Target, DUF5615 domain-containing protein from Actinomycetota: MRLLLDANLSPKRVGAALEAQGHDVLALAANPRLSALDDPEVLALAADQDRILVTRNCRDFAPLLREWAEAGRSHSGCILIWTLGHQQFDAIIDGVARVLESRPEPSAWGDVTLAL
Starting antibody Fv, VH then VL: VH: DVQLQESGPSLVKPSQTLSLTCSVTGDSVTNQIWSWIRKFPGNRLEYMGYVAPDGSTAYNPSLKSRISITRDTSKNQYYLDLNSVTTEDTATYYCANDRGEYWGQGTLVTVSA VL: DIVLTQSPATLSVTPGNSVSLSCRASQSVYIRLHWYQQKSHESPRLLIKYAQFLASGIPSRFSGSGSGTDFTLSINSVETEDFGMYFCQQTNDDHSTFGGGTKLEIK

Predicted starting complex, target first:
Amino acid sequence: MRLLLDANLSPKRVGAALEAQGHDVLALAANPRLSALDDPEVLALAADQDRILVTRNCRDFAPLLREWAEAGRSHSGCILIWTLGHQQFDAIIDGVARVLESRPEPSAWGDVTLAL
Amino acid sequence: DVQLQESGPSLVKPSQTLSLTCSVTGDSVTNQIWSWIRKFPGNRLEYMGYVAPDGSTAYNPSLKSRISITRDTSKNQYYLDLNSVTTEDTATYYCANDRGEYWGQGTLVTVSA
Amino acid sequence: DIVLTQSPATLSVTPGNSVSLSCRASQSVYIRLHWYQQKSHESPRLLIKYAQFLASGIPSRFSGSGSGTDFTLSINSVETEDFGMYFCQQTNDDHSTFGGGTKLEIK
Repeated sequence: MRLLLDANLSPKRVGAALEAQGHDVLALAANPRLSALDDPEVLALAADQDRILVTRNCRDFAPLLREWAEAGRSHSGCILIWTLGHQQFDAIIDGVARVLESRPEPSAWGDVTLAL
Repeated sequence: DVQLQESGPSLVKPSQTLSLTCSVTGDSVTNQIWSWIRKFPGNRLEYMGYVAPDGSTAYNPSLKSRISITRDTSKNQYYLDLNSVTTEDTATYYCANDRGEYWGQGTLVTVSA
Repeated sequence: DIVLTQSPATLSVTPGNSVSLSCRASQSVYIRLHWYQQKSHESPRLLIKYAQFLASGIPSRFSGSGSGTDFTLSINSVETEDFGMYFCQQTNDDHSTFGGGTKLEIK
């Protein structure tokens, strides 16, 4: 799966583990220019590159995703992490992997938002 | 309110090092990516490079053997050093944040014998 | 280097009319393409970031569109204050490049 990890997710702990599972991961925190993006720019980048956005910033992204849906704008999927703290690396990795395995076709992620 | 100001010599001799200072007010030099851009006669803009919050740098490949961008957090300044200049380095030099929101007024540097 | 080709080089327009400026990239820059205005003796002014996002303080008559290699800056109902140079910039990797510019002038 093609993923985009928001800047609050670790490239080394979460990103590398998901890459080891065979995913194509773009981690915003690994690049200074990408880590400086605003939330609307992050969502636009994920959609443009056909990447599932993975984020713990549910408070900012949930209303933005609603705005896109109301405007008829399409994205390539989003995983919102509500219940896991930043230090729960294994739980985040396992939760993301489980959700991706349950929906393995990239085309099935169009405009889909799932929560952990 | 973020403001940037370039300072340095307006005339530099060929083969010398061009050294410029950008003074930053209204933000810390460690809080953003800060860059140098120059404008040649004929309205051509060239990106020169940046320094990031963690101190890492990236440079234009055509300049990377001659350029250095550094900063001084106690003075809230960052710097451009361009070695071995030629008349082709004559340009107006700008400092800016890398997102392009804030620019200095620019300083013309002429390279001439 | 990623080459950005701007066209036309000069665009003459009567105030009140609408215009579109083109920027084409030699390879995909995705949405990492920005637009600037520069008037004589002034510093560049950011208009559009990431292909489509209006920068702070910029009038809504400016808009941007495109992704990949083809990008457009549109000015709806040009005002006299809009005349000057317009540049596109890509930031797809750590190195960045600018287009050659389009001069917008009064007809």

Both the structures and the binding outcomes discussed here came out of a prediction model, and nothing was measured in a lab. Residues are numbered straight along each chain, not by an antibody scheme.

The site on the target is mostly helical and centers on Arg33, with Pro32 and Leu34 beside it. Around that lie a greasy patch (Leu37, Pro40, Ala44, Leu45) and some acids (Asp38, Glu41, Asp48). In the starting model, both chains worked on target Arg33: VH Asp98 formed a salt bridge with it, VH Tyr50 packed against it, and the backbones of VL Asp93 and Asp94 hydrogen-bonded to it. VH Arg99 and VL Lys49 paired with target Asp38 and Glu41, while VL Phe53 and Ile31 covered the greasy patch. This starting antibody was the first baseline, and each design below was compared with the baseline of its moment.

## Design 1: VL Tyr30→Arg

VL Tyr30 sits in CDR-L1, where its side chain packed on target Gln49, with target Asp48 close by. The change swapped an aromatic ring for a long, positively charged chain.

It seems that the Tyr30→Arg variant binds the target much less strongly than the baseline, as far as the model can tell. The baseline was kept.

The model couldn't settle on a placement for Arg30, so there were no new contacts to read. Losing the aromatic surface against Gln49 is a plausible cause, though an acid nearby might have been expected to welcome Arg.

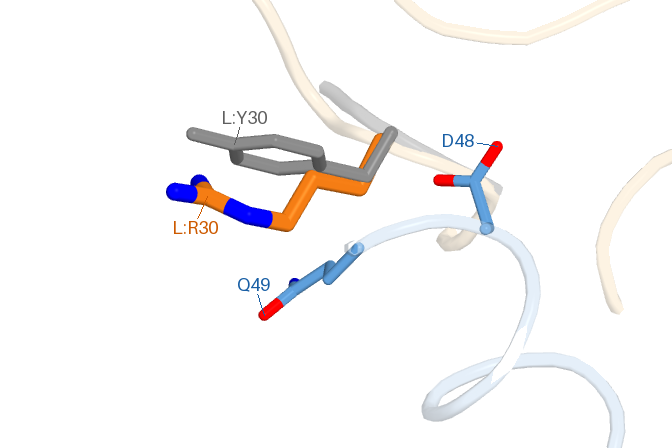
Close-up of VL Tyr30→Arg, with the old side chain in gray, the new one in orange and target residues Asp48 and Gln49 in blue. Throughout, dashed lines are the polar contacts of just the one model drawn; the text counts only contacts that most of the models share.

## Design 2: VL Phe53→Arg

VL Phe53, in CDR-L2, lay against target Pro40, Glu41 and Ala44. The change put a charged, flexible side chain where a flat nonpolar one had been, next to one acid and two nonpolar residues.

The Phe53→Arg change seems to hurt, and the predicted loss was large. The baseline did not move.

No trustworthy position came back for Arg53. The likely problem is that a charged chain is a poor substitute for an aromatic ring against Pro40 and Ala44, even with Glu41 in reach.

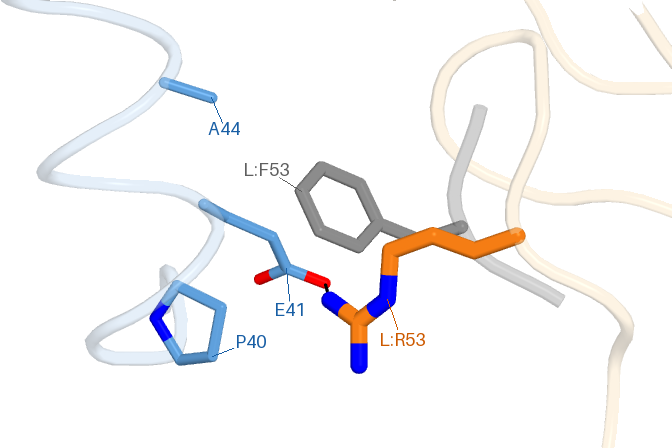
Close-up of VL Phe53→Arg with target residues Pro40, Glu41 and Ala44.

## Design 3: VL Ser96→Trp

VL Ser96 is in CDR-L3, and in the baseline it only grazed target Arg33. The change replaced one of the smallest side chains with the largest, offering an aromatic surface to a positively charged residue.

Bottom line on Ser96→Trp: much poorer predicted binding. Ser96 stayed.

The interface around Trp96 was not modelled with any confidence. Size is the simplest suspect, since a bulky ring may not fit where a small serine did.

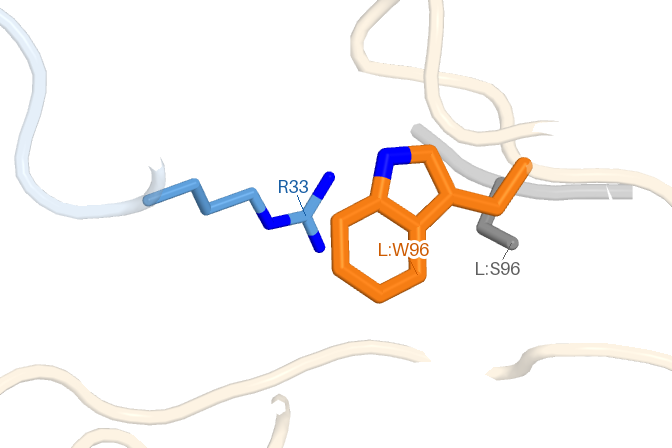
Close-up of VL Ser96→Trp with target residue Arg33.

## Design 4: VH Ser56→Thr with VL Asp93→Pro

Two changes came together. VH Ser56, in CDR-H2, had no lasting contact with the target, and Thr adds one methyl group. VL Asp93, in CDR-L3, hydrogen-bonded to target Arg33 through its backbone, and Pro swaps an acidic side chain for a compact, rigid, nonpolar one.

It seems that the Ser56→Thr, Asp93→Pro variant binds the target more strongly than the baseline, according to the prediction. Both changes were carried forward into a new baseline.

VH Thr56 made only slight contact with target Pro32. VL Pro93 packed on target Asn31 and Leu34, and the rest of the loop regrouped around Arg33: the backbones of VL Asn92 and His95 and the side chain of VL Ser96 now hydrogen-bonded to it, while the Asp94 backbone bond was lost. The richer set of CDR-L3 contacts may explain the gain, but the two changes were not tested apart.

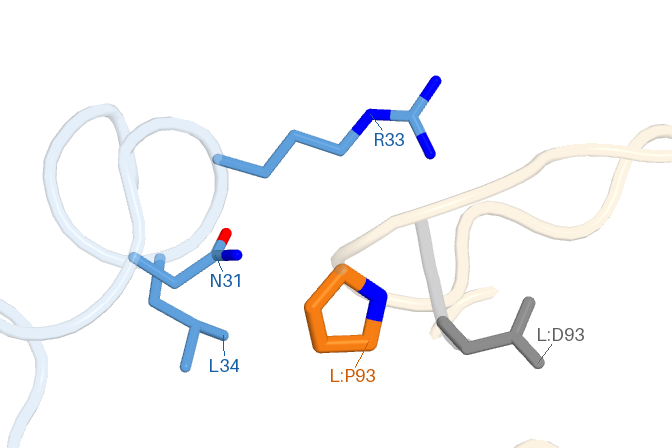
Close-up of VL Asp93→Pro with target residues Asn31, Arg33 and Leu34.

## Design 5: VH Tyr50→Ala with VL Pro93→Phe

VH Tyr50, in CDR-H2, packed its ring on target Arg33. VL Pro93 packed on target Asn31 and Leu34. This design cut the first side chain down to a methyl group and enlarged the second to an aromatic ring.

The Tyr50→Ala, Pro93→Phe change seems to hurt, with a large predicted drop. Neither was kept.

Neither new residue was placed reliably. Ala50 gives up the ring over Arg33 and Phe93 may be too bulky for its spot, but this design can't divide the blame.

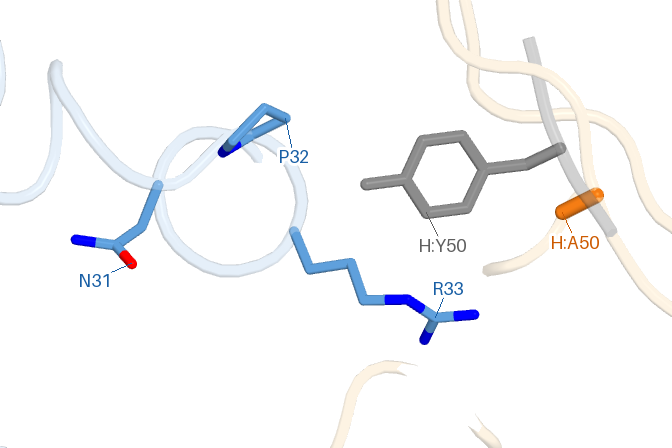
Close-up of VH Tyr50→Ala with target residues Asn31, Pro32 and Arg33.

## Design 6: VH Thr56→Phe with VH Arg99→Gln

VH Thr56 just brushed target Pro32. VH Arg99, in CDR-H3, did far more: its side chain hydrogen-bonded to the backbone of target Ala36 and formed salt bridges with target Asp38 and Glu41. The changes brought a large ring at 56 and a neutral, shorter side chain at 99.

Bottom line on Thr56→Phe with Arg99→Gln: far poorer binding, as predicted. The baseline kept Thr56 and Arg99.

The model gave no dependable contacts for either residue. Gln carries no charge, so it can't form salt bridges with the two acids, which may account for much of the loss. Phe56 could have contributed too.

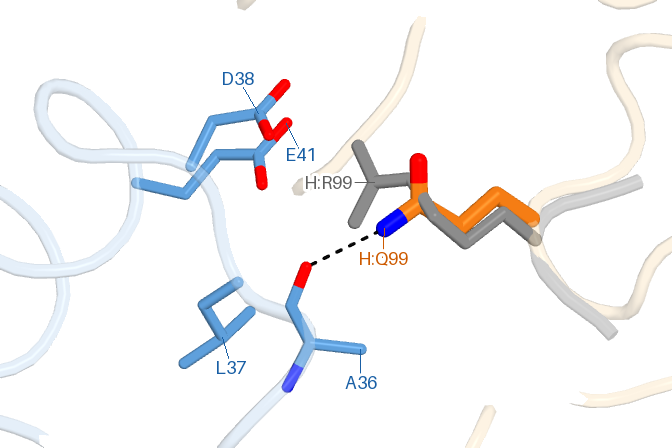
Close-up of VH Arg99→Gln with target residues Ala36, Leu37, Asp38 and Glu41.

## Design 7: VH Asp98→Glu

VH Asp98, in CDR-H3, held a salt bridge with target Arg33. Glu has the same charge on a side chain one carbon longer.

It seems that the Asp98→Glu variant binds the target much less strongly than the baseline, on the model's evidence. Asp98 remained.

Glu98 had no well-defined position. Since the charge was unchanged, the extra length is the likeliest culprit.

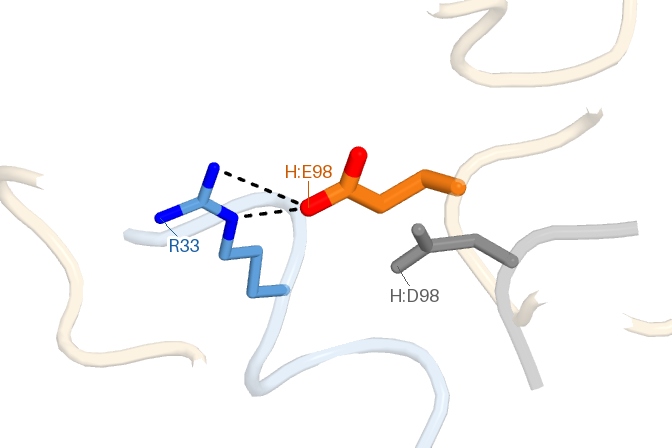
Close-up of VH Asp98→Glu with target residue Arg33.

## Design 8: VH Tyr50→Thr

This design returned to VH Tyr50, which packed on target Arg33, and changed it alone. Thr keeps a hydroxyl but is much smaller and has no ring.

The Tyr50→Thr change seems to hurt, and badly, in the prediction. Tyr50 stayed in the baseline.

Thr50 could not be placed with confidence. With no second change to share the blame, the result suggests that the ring's broad surface against Arg33 matters.

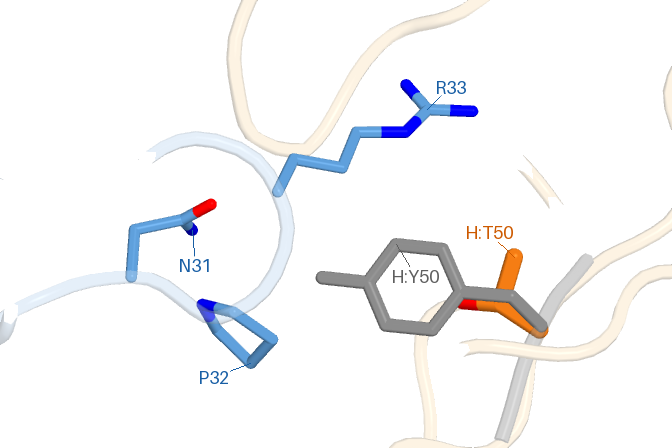
Close-up of VH Tyr50→Thr, the variant laid onto the earlier design's pose, with target residues Asn31, Pro32 and Arg33.

## Design 9: VL Phe53→Leu

VL Phe53 still packed on target Pro40, Glu41 and Ala44. Leu is also nonpolar, but smaller and not aromatic, so this was a milder swap than Arg.

Bottom line on Phe53→Leu: much poorer binding, by the model's estimate. Phe53 was retained.

This time the new residue was placed, but Leu53 had only a marginal contact with Glu41, and the packing on Pro40 and Ala44 was gone. Being nonpolar was apparently not enough, and the size of the ring probably counts.

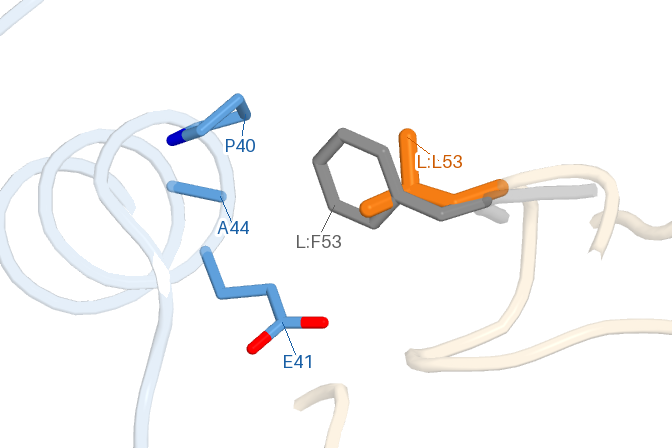
Close-up of VL Phe53→Leu with target residues Pro40, Glu41 and Ala44.

## Design 10: VL Thr91→Val

VL Thr91, in CDR-L3, packed on target Arg33. Val is almost the same size and shape, with a methyl group in place of the hydroxyl.

It seems that the Thr91→Val variant binds the target more strongly than the baseline, at least as predicted. Val91 joined the baseline.

Its own contact with Arg33 actually became fainter, so the contacts don't explain the gain. Val91 may simply be more comfortable without a polar group there, but that is a guess.

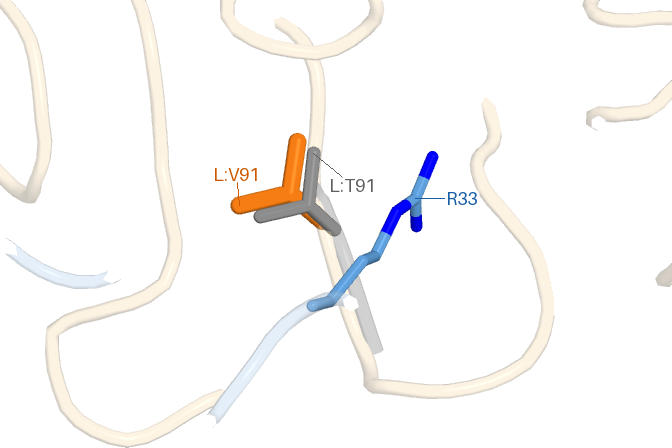
Close-up of VL Thr91→Val with target residue Arg33.

## Design 11: VH Tyr50→Lys with VL Pro93→Ala

In the current baseline, VH Tyr50 packed on target Pro32 as well as Arg33, and VL Pro93 on target Asn31 and Leu34. The changes put a positive charge at 50 and a smaller, less rigid residue at 93.

The Tyr50→Lys, Pro93→Ala change seems to hurt, with a large predicted loss. The baseline was unchanged.

Neither residue had a reliable placement. Lys50 lacks the ring and would also bring positive charge toward Arg33, a likely source of repulsion, though the share due to Ala93 is unknown.

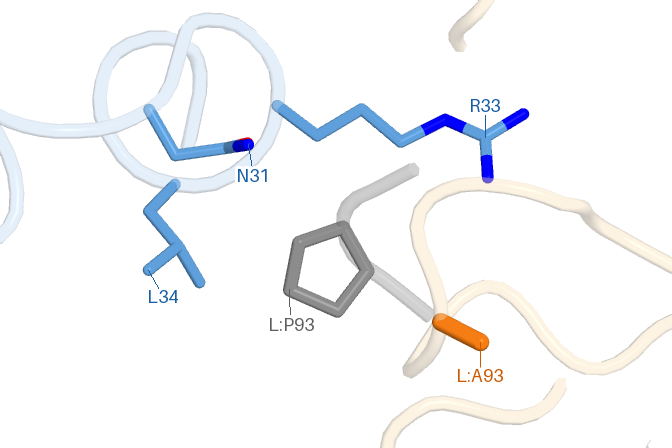
Close-up of VL Pro93→Ala, the variant laid onto the earlier design's pose, with target residues Asn31, Arg33 and Leu34.

## Design 12: VH Thr56→Ser with VL Phe53→Ser

VH Thr56 lightly touched target Pro32, and this change restored the original Ser. VL Phe53 covered target Pro40, Glu41 and Ala44, and Ser is tiny and polar by comparison.

Bottom line on Thr56→Ser with Phe53→Ser: far poorer predicted binding. Thr56 and Phe53 both stayed.

No contacts could be read with confidence. Loss of the Phe53 ring is the likelier cause, in line with the Arg and Leu designs, but the effect of Ser56 was not isolated.

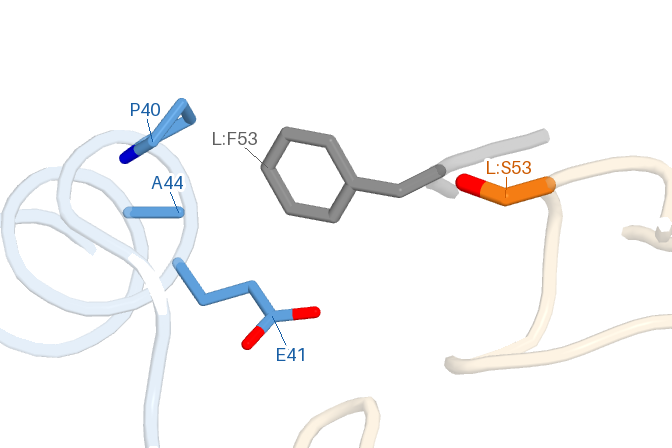
Close-up of VL Phe53→Ser with target residues Pro40, Glu41 and Ala44.

## Design 13: VH Gln32→Arg

VH Gln32 lies in CDR-H1 and had no lasting contact with the target. Arg is longer and positively charged.

It seems that the Gln32→Arg variant binds the target about as strongly as the baseline, in the model's view. The change was not carried forward.

Arg32 found no steady partner on the target either, which fits the flat result.

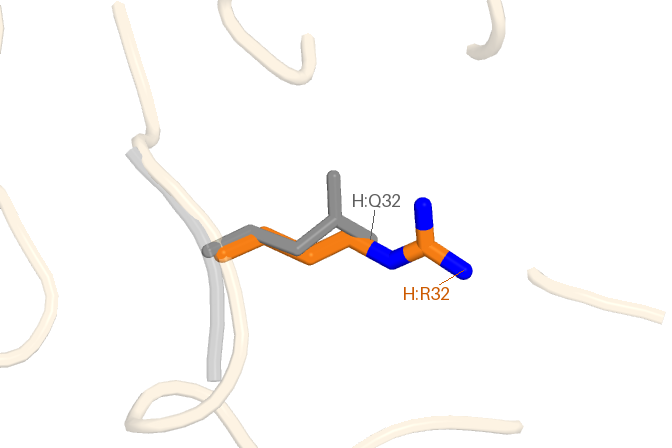
Close-up of VH Gln32→Arg, where no target residue is close enough to be drawn.

## Design 14: VH Asp54→Gly

VH Asp54, in CDR-H2, also had no steady contact with the target. Gly removes the side chain and its negative charge, and leaves the backbone more flexible.

The Asp54→Gly change seems to do nothing to predicted binding. Asp54 was kept.

Gly54 touched nothing on the target, just like Asp54, so there was little at the interface to gain or lose.

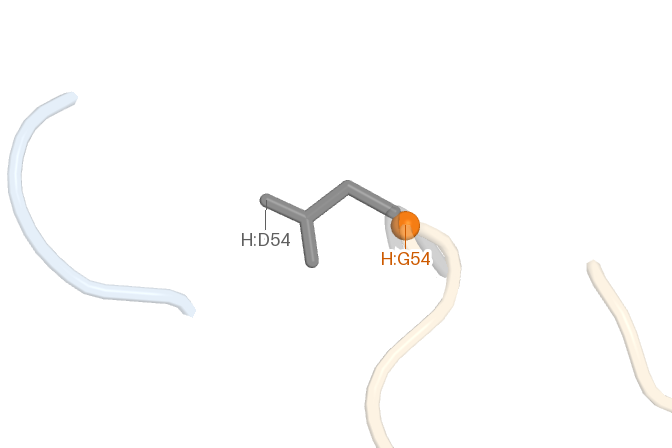
Close-up of VH Asp54→Gly, where no target residue is close enough to be drawn.

## Design 15: VL Pro93→Gln

VL Pro93 packed on target Asn31 and Leu34, and this design changed it alone. Gln is longer, polar and flexible.

Bottom line on Pro93→Gln: poorer binding, by a plain margin in the prediction. Pro93 stayed.

Gln93 hydrogen-bonded to target Arg33 through its backbone, and the Asp94 backbone did the same. In exchange, the Arg33 bonds from VL Asn92, His95 and Ser96 were lost, along with the packing of Pro93. VL Arg32 and Val91 did pack more firmly, on Leu34 and Arg33. A likely reason is that polar, flexible Gln doesn't hold the loop arrangement that Pro allowed.

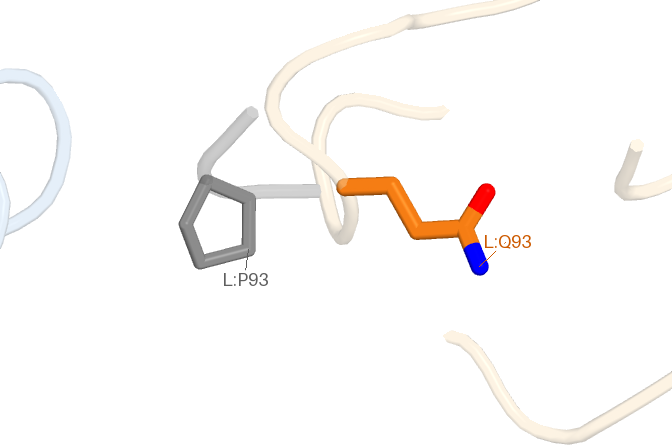
Close-up of VL Pro93→Gln, the old binder laid onto the new pose, where no target residue is close enough to be drawn.

## Design 16: VL Arg32→Met

VL Arg32, in CDR-L1, made only glancing contact with target Leu34, Leu45 and Gln49. Met is similarly long and flexible but uncharged and nonpolar.

It seems that the Arg32→Met variant binds the target more strongly than the baseline, again as a prediction. Met32 was carried forward.

Met32 still only skimmed Leu34 and Leu45. Elsewhere, VL Lys49 lost its salt bridge with target Asp38, and VL Asp94 lost a hydrogen bond to target Asn31, so the contact list doesn't account for the gain. A nonpolar chain beside two leucines is a reasonable explanation, but no more than that.

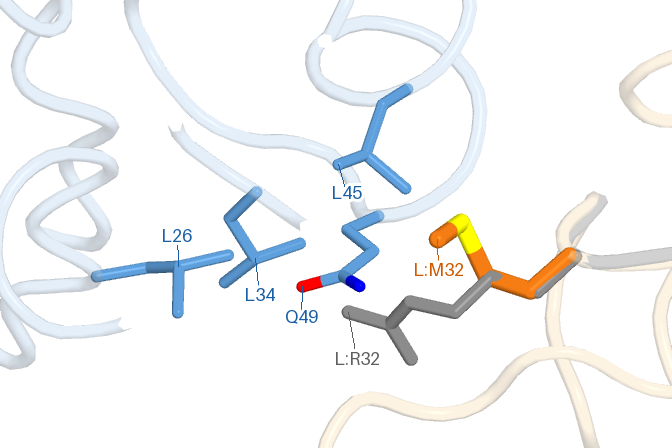
Close-up of VL Arg32→Met with target residues Leu26, Leu34, Leu45 and Gln49.

## Where it ended up

The best design was the last one, carrying VH Ser56→Thr and VL Asp93→Pro, Thr91→Val and Arg32→Met. It was predicted to bind far more strongly than the starting antibody, with a confidently modelled interface.

Final design, VH then VL: VH: DVQLQESGPSLVKPSQTLSLTCSVTGDSVTNQIWSWIRKFPGNRLEYMGYVAPDGTTAYNPSLKSRISITRDTSKNQYYLDLNSVTTEDTATYYCANDRGEYWGQGTLVTVSA VL: DIVLTQSPATLSVTPGNSVSLSCRASQSVYIMLHWYQQKSHESPRLLIKYAQFLASGIPSRFSGSGSGTDFTLSINSVETEDFGMYFCQQVNPDHSTFGGGTKLEIK

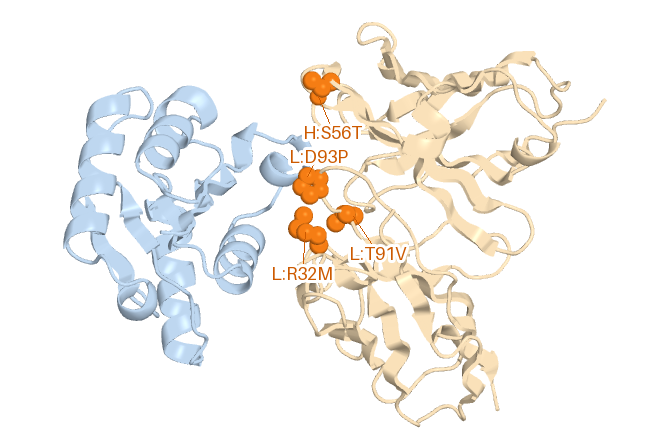
The whole final complex, with the target in pale blue, the binder in pale orange and the side chains that differ from the start as orange spheres.

## What this target wants from a binder

The predictions favor building around target Arg33. They want an aromatic ring at VH 50, where Thr alone lost badly, and Ala and Lys did too in paired designs. They want Asp at VH 98, because even Glu, with the same charge, fared far worse.

Over target Pro40, Glu41 and Ala44, they favor Phe at VL 53. Arg and Leu each failed there alone, and Ser failed alongside a second change. An aromatic at VL 30 also looks worth keeping, though only Arg was tried.

In CDR-L3, the predictions favor Pro at VL 93, small Ser at 96 and Val at 91. Pro beat Gln directly, but Phe and Ala were only tested together with changes at VH 50. At VL 32, beside target Leu34 and Leu45, uncharged Met was preferred to Arg.

VH Arg99, facing target Asp38 and Glu41, is probably best left positively charged, but its one replacement came with a second change. The value of Thr at VH 56 is equally unsettled. VH 32 and 54 look tolerant and offer little leverage.

What to avoid, on this evidence, is shrinking the key aromatics, putting charge in their place, or crowding the tight spots near Arg33.